A patch of protein surface that mixes charged side chains, greasy ones and exposed backbone poses an awkward problem. A binder has to cover the hydrophobic parts while compensating every polar group it takes away from water. Here the patch spans a helix and several strands of a DUF2642 domain-containing protein from Brevibacillus, and the binder is an antibody Fv.

The target sequence: MSFEDKLRSYLGETVEVITGYQVTTGVLIRVTDSTATILASAAPGYGSDQQVTFQQDRITYVRIV

The starting Fv: VH: QVQLQQSGAELMKPGASVKISCKATGYNFTTSIMEWVKQRPGHGLEWIGEILVQQGETHYNEKFKGKATFTADKSSNTAYMQLSSLTSEDSAVYYCARLEFRYKYLVYYWGQGTSVTVSS VL: DIKMTQSPSSMYASLGERVTITCKASQDISNLLNWFQQKPGKSPKTLIYRASNLADGVPSRFSGSGSGQDYSLTISSLEYEDMGIYYCLQLYSESSTFGSGTKLEIK

Predicted complex (target, then binder):
């Protein structure tokens, strides 16, 4: 199973996306041939959620939370 | 309550372009994905494509590339689909639909539909 | 593109009958499949999300099952208000695809 296929199986799950030393947590809302998009949660009472798009080849790894 | 209000019916001549609007209320439009669906009598539902509203990223069904174009106006909470070079094959009811993402929750909310008729 | 093969294309059933509608995907879609109901003159309505989860406000006589490539929608005891057209949709790819639809009529 490819990394892309594994990501697609996580759609709608809360994930951590690791890019080098950075960790982004949120709901995986889309996966394309080359990207993944997370709806990153704002803290309660702290702004709104943000769509954050990653290039798949820049992702170190992803795990389900 | 989440509502998607679409623009009214359109009667068009072949070769023209039409722009259908979909105004969202009752939720955060900017963080949503807006999808567009075609329904012709006898042909069921056809997925046209989507726009990730905040990012502006679009994905199209290959069949509709060059036919449909999506935009969104965050200030008015309105998504748009433009159909170009209209033919009788484009006569259909067009829906906008919002896909809501929450932890393990993947539910669509649908607009009321916009009828487009292309007279031959 | 992922093809969704939905069957049957139409059916007649009696009140109180158990009804099953199927969708087969051309590849494993990891339970990323929704079921919709469309009543005459109305917009589609989500019945089931993620293969087996009942959407809010949907009667418990509706259920979804399946995994991998094979999915089913079941109505345990058909009621008159259940007439309409039923569609599946895969959400595995960004290029989502609907099944061809199943028209359900009461005889």
């Amino acid at each position: 199973m490819s990394f892309e296929d594994k990501l697609r199986s996580y759609l709608g799950e809360t994930v951590e996306v690791i890019t080098g030393y950075q960790v982004t947590t949120g709901v995986l809302i889309r996966v394309t041939d080359s990207t993944a998009t997370i709806l990153a949660s704002a803290a309660p009472g702290y702004g709104s959620d943000q769509q954050v798009t990653f290039q798949q080849d820049r992702i170190t790894y992803v795990r389900i939370v | 309550q989440v509502q998607l209000q679409q623009s009214g019916a359109e009667l068009m001549k072949p070769g023209a372009s039409v722009k259908i609007s979909c105004k969202a209320t009752g939720y955060n439009f900017t963080t949503s994905i807006m999808e567009w669906v075609k329904q012709r009598p006898g042909h069921g539902l056809e997925w046209i494509g989507e726009i990730l509203v905040q990012q502006g990223e679009t994905h199209y069904n290959e069949k509709f590339k060059g036919k449909a174009t999506f935009t969104a106006d965050k200030s008015s909470n309105t998504a748009y689909m433009q159909l170009s070079s209209l033919t009788s094959e484009d006569s259909a009811v067009y829906y906008c639909a919002r896909l809501e993402f929450r932890y393990k929750y993947l539910v669509y909310y649908w607009g009321q539909g916009t009828s487009v008729t292309v007279s031959s | 593109d992922i093809k969704m093969t939905q069957s049957p294309s139409s059916m007649y059933a009696s009140l109180g009958e158990r009804v099953t509608i199927t969708c087969k995907a051309s590849q494993d879609i990891s339970n990323l499949l929704n079921w919709f109901q469309q009543k005459p003159g109305k917009s589609p309505k989500t019945l089931i999300y993620r293969a087996s989860n009942l959407a809010d406000g949907v009667p418990s006589r509706f259920s979804g099952s399946g995994s991998g490539q094979d999915y089913s929608l079941t109505i345990s005891s058909l009621e008159y208000e259940d007439m309409g057209i039923y569609y599946c949709l895969q959400l595995y790819s960004e290029s989502s695809t609907f099944g061809s639809g199943t028209k359900l009529e009461i005889k």

All structures and outcomes here come from computation, with nothing measured at the bench. Residues are numbered sequentially along each chain, without an antibody numbering scheme.

At the start, the heavy chain sits over the target's Ile29, Arg30 and Gln51, while the light chain meets the region around its Arg8 and Leu11. Each mutant is built on, and compared with, the best design so far: the working design.

The first mutant swaps heavy-chain Asn28, which grazes target Ser48, to Thr. Predicted binding is essentially unchanged, so Asn stays. Thr makes no lasting contact, suggesting that this peripheral touch matters little.

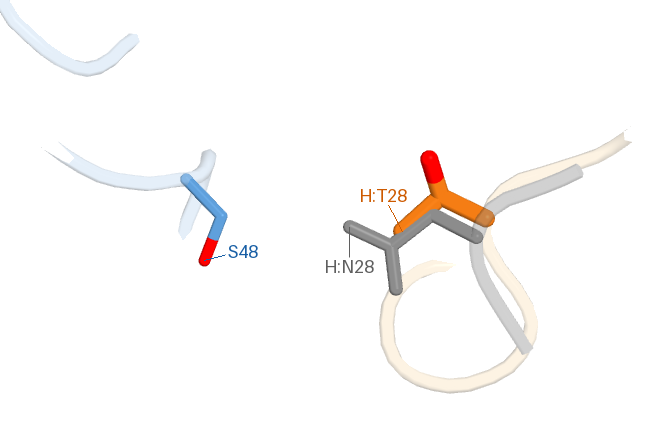
Heavy-chain Asn28 to Thr near target Ser48, with the old side chain gray, the new one orange and the target blue. Here and below, any dashes link polar atoms that lie close in one sampled model; only those that persist from model to model count as bonds in the text.

Heavy-chain Lys104 to Thr changes a residue that brushes target Gly12 and Glu13. The mutant is predicted to bind worse and is dropped. Thr gains a backbone hydrogen bond with Gly12 and rests against Glu13, but light-chain Tyr92 loses its bond to the target's Asp5 backbone, which may outweigh those gains.

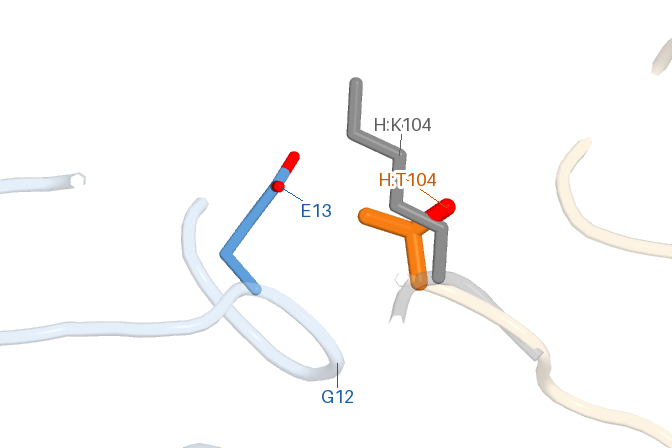
Heavy-chain Lys104 to Thr beside target Gly12 and Glu13.

Next, heavy-chain Gln55 to Leu comes with light-chain Leu91 to Met. The glutamine hydrogen-bonds with target Gln51, and the old leucine just reaches target Leu11. The pair is predicted to weaken binding and is set aside. Leu55 keeps the backbone bond and packing but gives up the side-chain bond, while Met91 skims target Leu11 and Arg30. Heavy-chain Glu57 gains a bond to target Thr53, and light-chain Glu94 loses its salt bridge to target Arg8. Neither swap can be blamed alone.

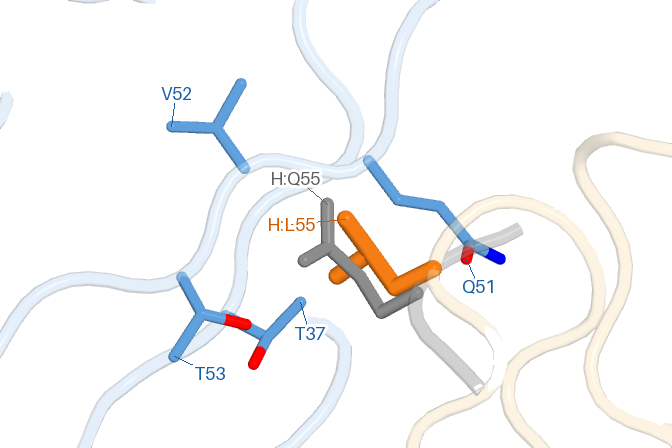
Heavy-chain Gln55 to Leu among target Thr37, Gln51, Val52 and Thr53.

Another mutant combines heavy-chain Met34 to Ile, away from the contacts, with light-chain Tyr92 to Phe, where the tyrosine hydrogen-bonds to target Asp5 and Arg8. Binding is expected to stay about level, and neither swap is kept. Phe lies against target Asp5, Arg8 and Ser9, perhaps offsetting both its missing bonds and a lost salt bridge between light-chain Arg50 and target Glu13.

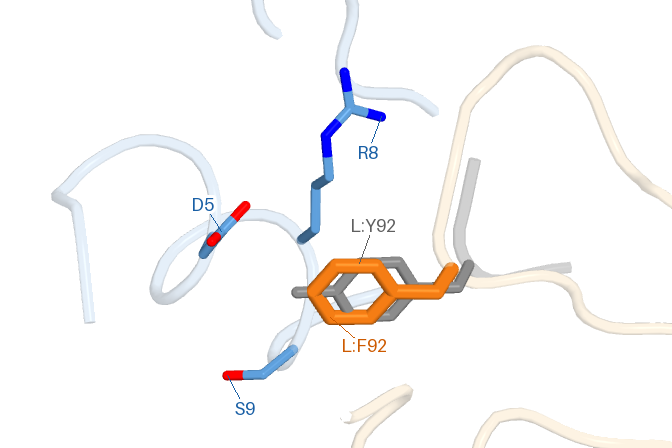
Light-chain Tyr92 to Phe beside target Asp5, Arg8 and Ser9.

Heavy-chain Gln55 to Leu returns at target Gln51, now with heavy-chain Glu50 to Asp, which shortens a salt-bridge partner of target Arg30. This combination is predicted to boost binding and becomes the working design. Asp keeps the bridge, Leu keeps the backbone bond, heavy-chain His59 settles against Arg30, and heavy-chain Glu57 engages target Thr53. Salt bridges from heavy-chain Glu35 to Arg30 and light-chain Glu94 to target Arg8 disappear, so a closer overall fit may be the benefit.

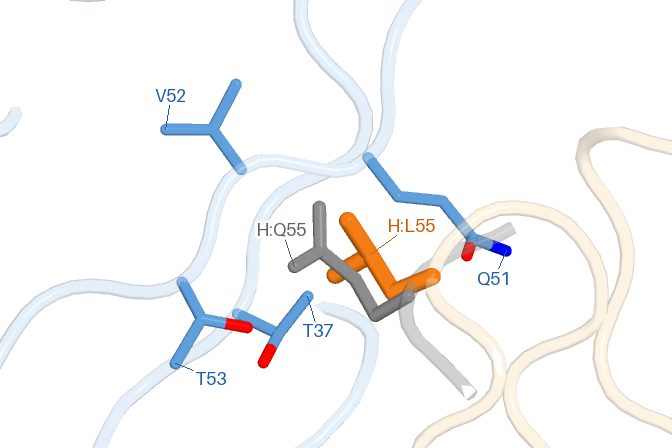
Heavy-chain Gln55 to Leu, with target Thr37 and Gln51 through Thr53.

Heavy-chain Asp50 to Gln then neutralizes that partner of target Arg30, while heavy-chain Leu106 to Tyr enlarges a residue lightly touching target Leu11 and Gly12. The result is expected to be a much weaker binder and is discarded. No reliable pose emerges. Lost charge pairing and added bulk are both plausible causes.

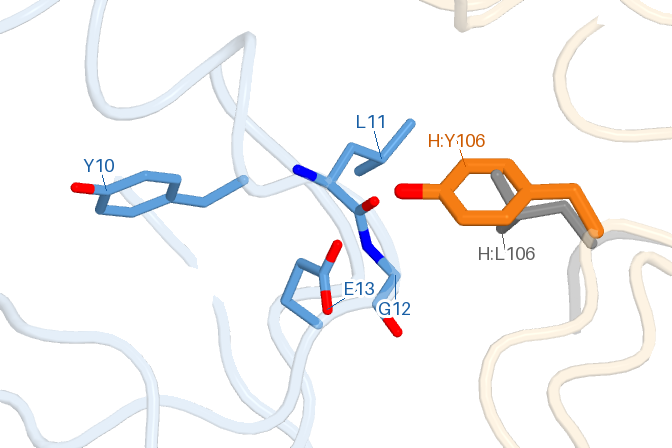
Heavy-chain Leu106 to Tyr, laid onto the earlier pose near target Tyr10 through Glu13.

In the light chain, Ser93 to Pro accompanies Glu94 to Arg. Ser93 grazes target Arg8, and Glu94 contacts target Arg30, Thr32 and Asp33. These swaps are predicted to diminish binding sharply, and both are dropped. The complex cannot be modelled with confidence. Arg might suit the acidic Asp33, but Arg8 and Arg30 could repel it, and proline could distort the loop.

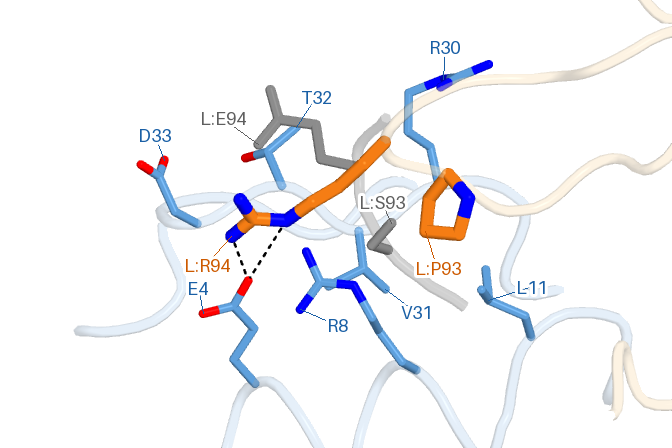
Light-chain Ser93 to Pro and Glu94 to Arg near target Arg8, Arg30, Thr32 and Asp33.

Light-chain Leu91 to Met, at the edge of target Leu11, is now paired with heavy-chain Tyr108 to Ser, a position with no stable target contact. The mutant is predicted to bind better, and both swaps carry forward. Neither new residue adds a contact, but heavy-chain Phe101 moves from target Leu11 to Leu39, heavy-chain Tyr105 covers Leu11, and heavy-chain Tyr103 gains a backbone bond to target Gly12. The benefit may come from this resettling of the third heavy-chain loop.

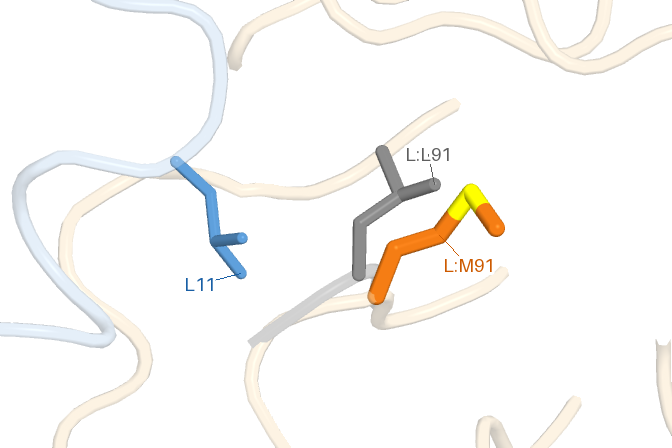
Light-chain Leu91 to Met beside target Leu11.

Light-chain Ser95 to Thr alters a residue that does not engage the target. It makes no appreciable difference to predicted binding, and Ser remains. Thr is also out of contact, so its extra methyl group probably has little to do.

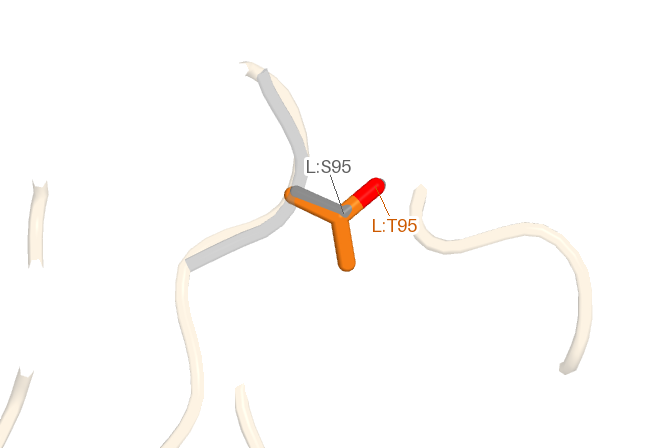
Light-chain Ser95 to Thr, with no target residue close enough to draw.

Heavy-chain Tyr103 to Pro replaces the residue whose backbone bonds to target Gly12. The swap is predicted to strengthen binding and joins the working design. Pro trades that bond for packing against target Glu13, while heavy-chain Phe101 loses contact with target Ile29 and Leu39. The contacts alone do not explain the gain, though proline's ring may hold the loop in a useful shape.

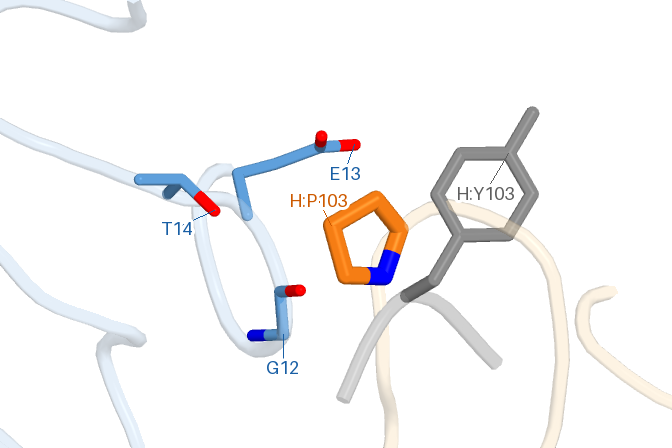
Heavy-chain Tyr103 to Pro beside target Gly12, Glu13 and Thr14.

Heavy-chain Asn28 to Thr, near target Ser48, reappears with heavy-chain Thr31 to Asn. Thr31 leans on target Leu39 and bonds through its backbone to target Gln51. This mutant is predicted to bind far worse and is rejected. Asn31 still meets Leu39, but the Gln51 bond is gone. Since Thr28 alone looks neutral in the starting design, suspicion falls on position 31.

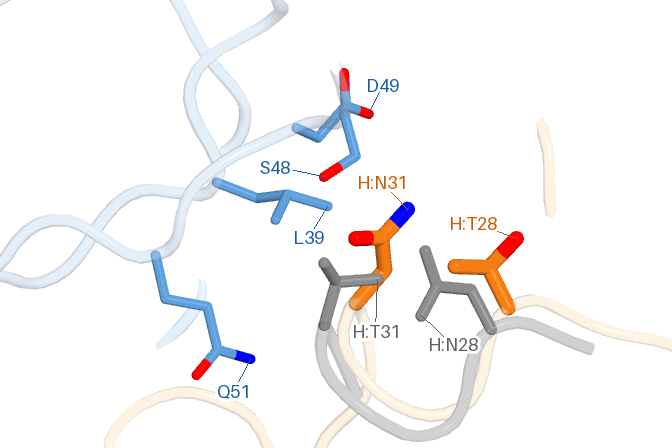
Heavy-chain Asn28 to Thr and Thr31 to Asn near target Leu39, Ser48, Asp49 and Gln51.

Heavy-chain Glu100 to Arg reverses a charge that has no steady target partner. It comes with light-chain Tyr92 to Phe, at the contact with target Asp5 and Arg8. Together they are predicted to weaken binding greatly, so neither stays. Phe loses the Asp5 hydrogen bond, and Arg100 lands near target Arg30, where repulsion is likely.

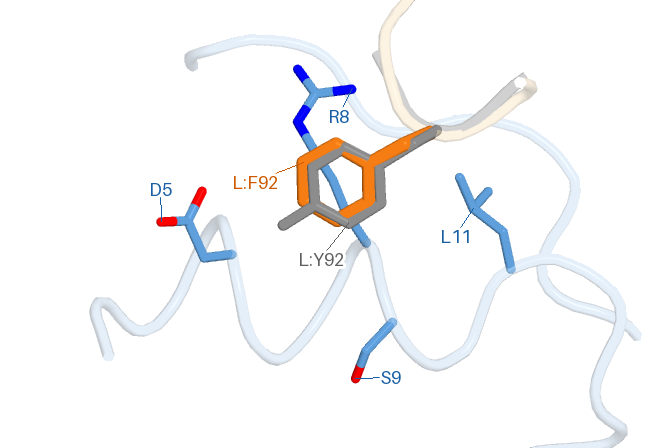
Light-chain Tyr92 to Phe among target Asp5, Arg8, Ser9 and Leu11.

The same heavy-chain swap, Glu100 to Arg, is then made alone. It too is expected to give a far weaker binder and is dropped. Arg finds no stable contact, the pose shifts, and heavy-chain Leu52 comes away from target Arg30. This swap is therefore enough to do the damage, plausibly by making the surroundings of Arg30 more positive.

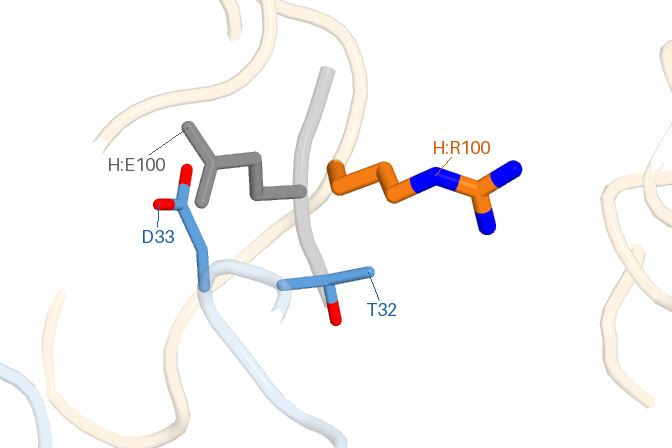
Heavy-chain Glu100 to Arg, with the old binder laid onto the new pose near target Thr32 and Asp33.

Heavy-chain Leu52 to Tyr puts an aromatic ring where leucine nestles against target Arg30 and Thr37. The swap is predicted to diminish binding severely, and Leu stays. There is no trustworthy pose to inspect, but the ring may simply be too large for the space.

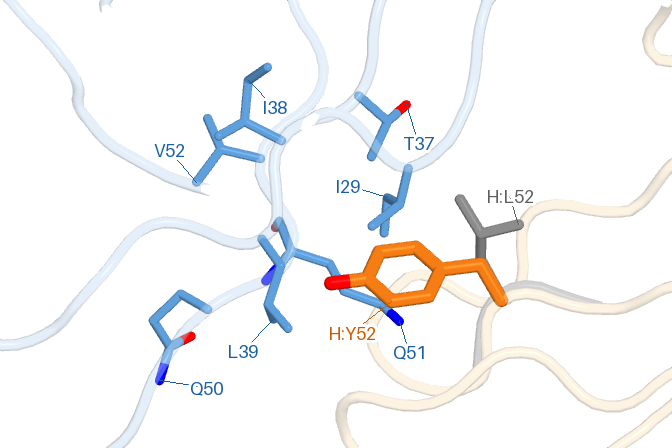
Heavy-chain Leu52 to Tyr, laid onto the earlier pose near target Ile29, Thr37, Leu39 and Gln51.

Two heavy-chain swaps follow: Leu55 to Asn, at the contact with target Gln51, and Arg102 to Tyr, against target Val27. The mutant is predicted to bind much worse and is not kept. Tyr preserves the Val27 contact, whereas Asn loses the backbone bond and scarcely reaches Gln51. That makes position 55 the likelier cause, though the swaps are not separated.

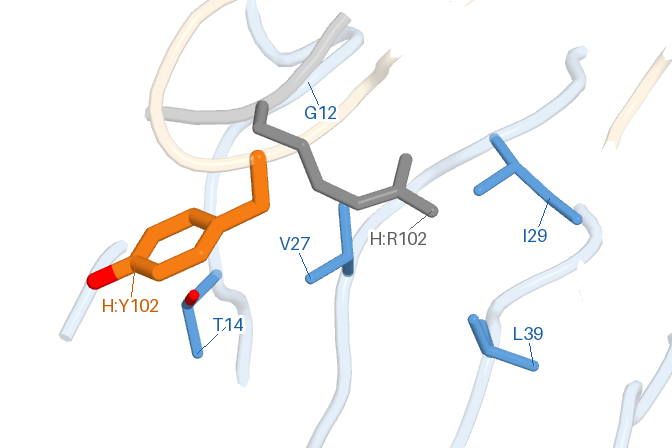
Heavy-chain Arg102 to Tyr near target Thr14, Val27 and Ile29.

Heavy-chain Thr30 to Val and Ser32 to Leu add hydrophobic groups by target Gln51, which Thr30 brushes and the Ser32 backbone hydrogen-bonds. A far weaker binder is expected, and the working design stands. The pose is too uncertain to read, but leucine in place of a small serine could crowd the loop.

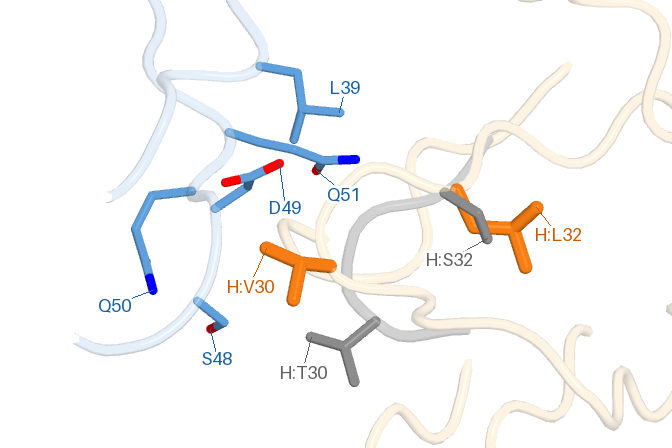
Heavy-chain Thr30 to Val and Ser32 to Leu, laid onto the earlier pose near target Leu39 and Ser48 through Gln51.

Heavy-chain Ile33 to Thr is paired with light-chain Ser30 to Leu. The old residues rest on target Ile29 and Ser9, respectively. The pair is predicted to weaken binding and is left behind. Leu still meets Ser9, but Thr only grazes Ile29 and target Gln51, and target Glu13 loses its contacts with heavy-chain Pro103 and light-chain Arg50. Thinner hydrophobic cover over Ile29 may contribute.

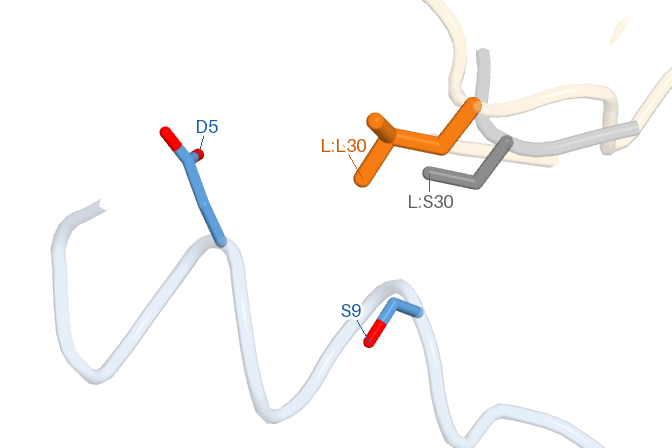
Light-chain Ser30 to Leu beside target Asp5 and Ser9.

The best design overall carries heavy-chain Glu50 to Asp, Gln55 to Leu, Tyr103 to Pro and Tyr108 to Ser, plus light-chain Leu91 to Met. It is predicted to bind far better than the starting Fv.

Its sequence: VH: QVQLQQSGAELMKPGASVKISCKATGYNFTTSIMEWVKQRPGHGLEWIGDILVQLGETHYNEKFKGKATFTADKSSNTAYMQLSSLTSEDSAVYYCARLEFRPKYLVSYWGQGTSVTVSS VL: DIKMTQSPSSMYASLGERVTITCKASQDISNLLNWFQQKPGKSPKTLIYRASNLADGVPSRFSGSGSGQDYSLTISSLEYEDMGIYYCLQMYSESSTFGSGTKLEIK

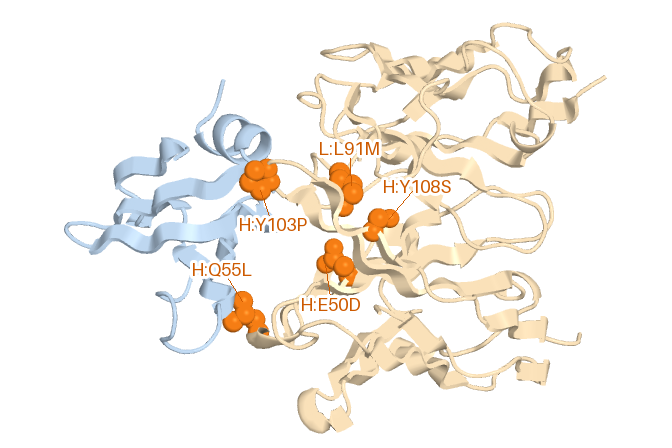
The final complex, with the target pale blue, the binder pale orange and the changed side chains as orange spheres.

The predictions favor a binder organized around target Arg30 and Gln51. For Arg30, that means an acid at heavy-chain position 50, packing from heavy-chain Leu52 and His59, and keeping heavy-chain Glu100 even though it makes no direct contact. For Gln51, it means hydrogen bonds from the backbones of heavy-chain Thr31, Ser32, Gln54 and Leu55, with side chains that preserve those loop shapes. Hydrophobic heavy-chain Ile33 covers target Ile29, and rigid heavy-chain Pro103 joins positive light-chain Arg50 at target Glu13. An aromatic ring at light-chain position 92 lies along the target's helix, while light-chain Glu94 meets its Arg30 and Thr32.

The clearest things to avoid are arginine at heavy-chain position 100 and a bulky ring at heavy-chain position 52. Paired swaps also argue against neutralizing heavy-chain Asp50, disturbing the loops around target Gln51, or putting Pro and Arg at light-chain positions 93 and 94. Context matters too: heavy-chain Leu55 and light-chain Met91 are predicted to weaken binding when added together to the starting Fv, yet both belong to the design the predictions favor most.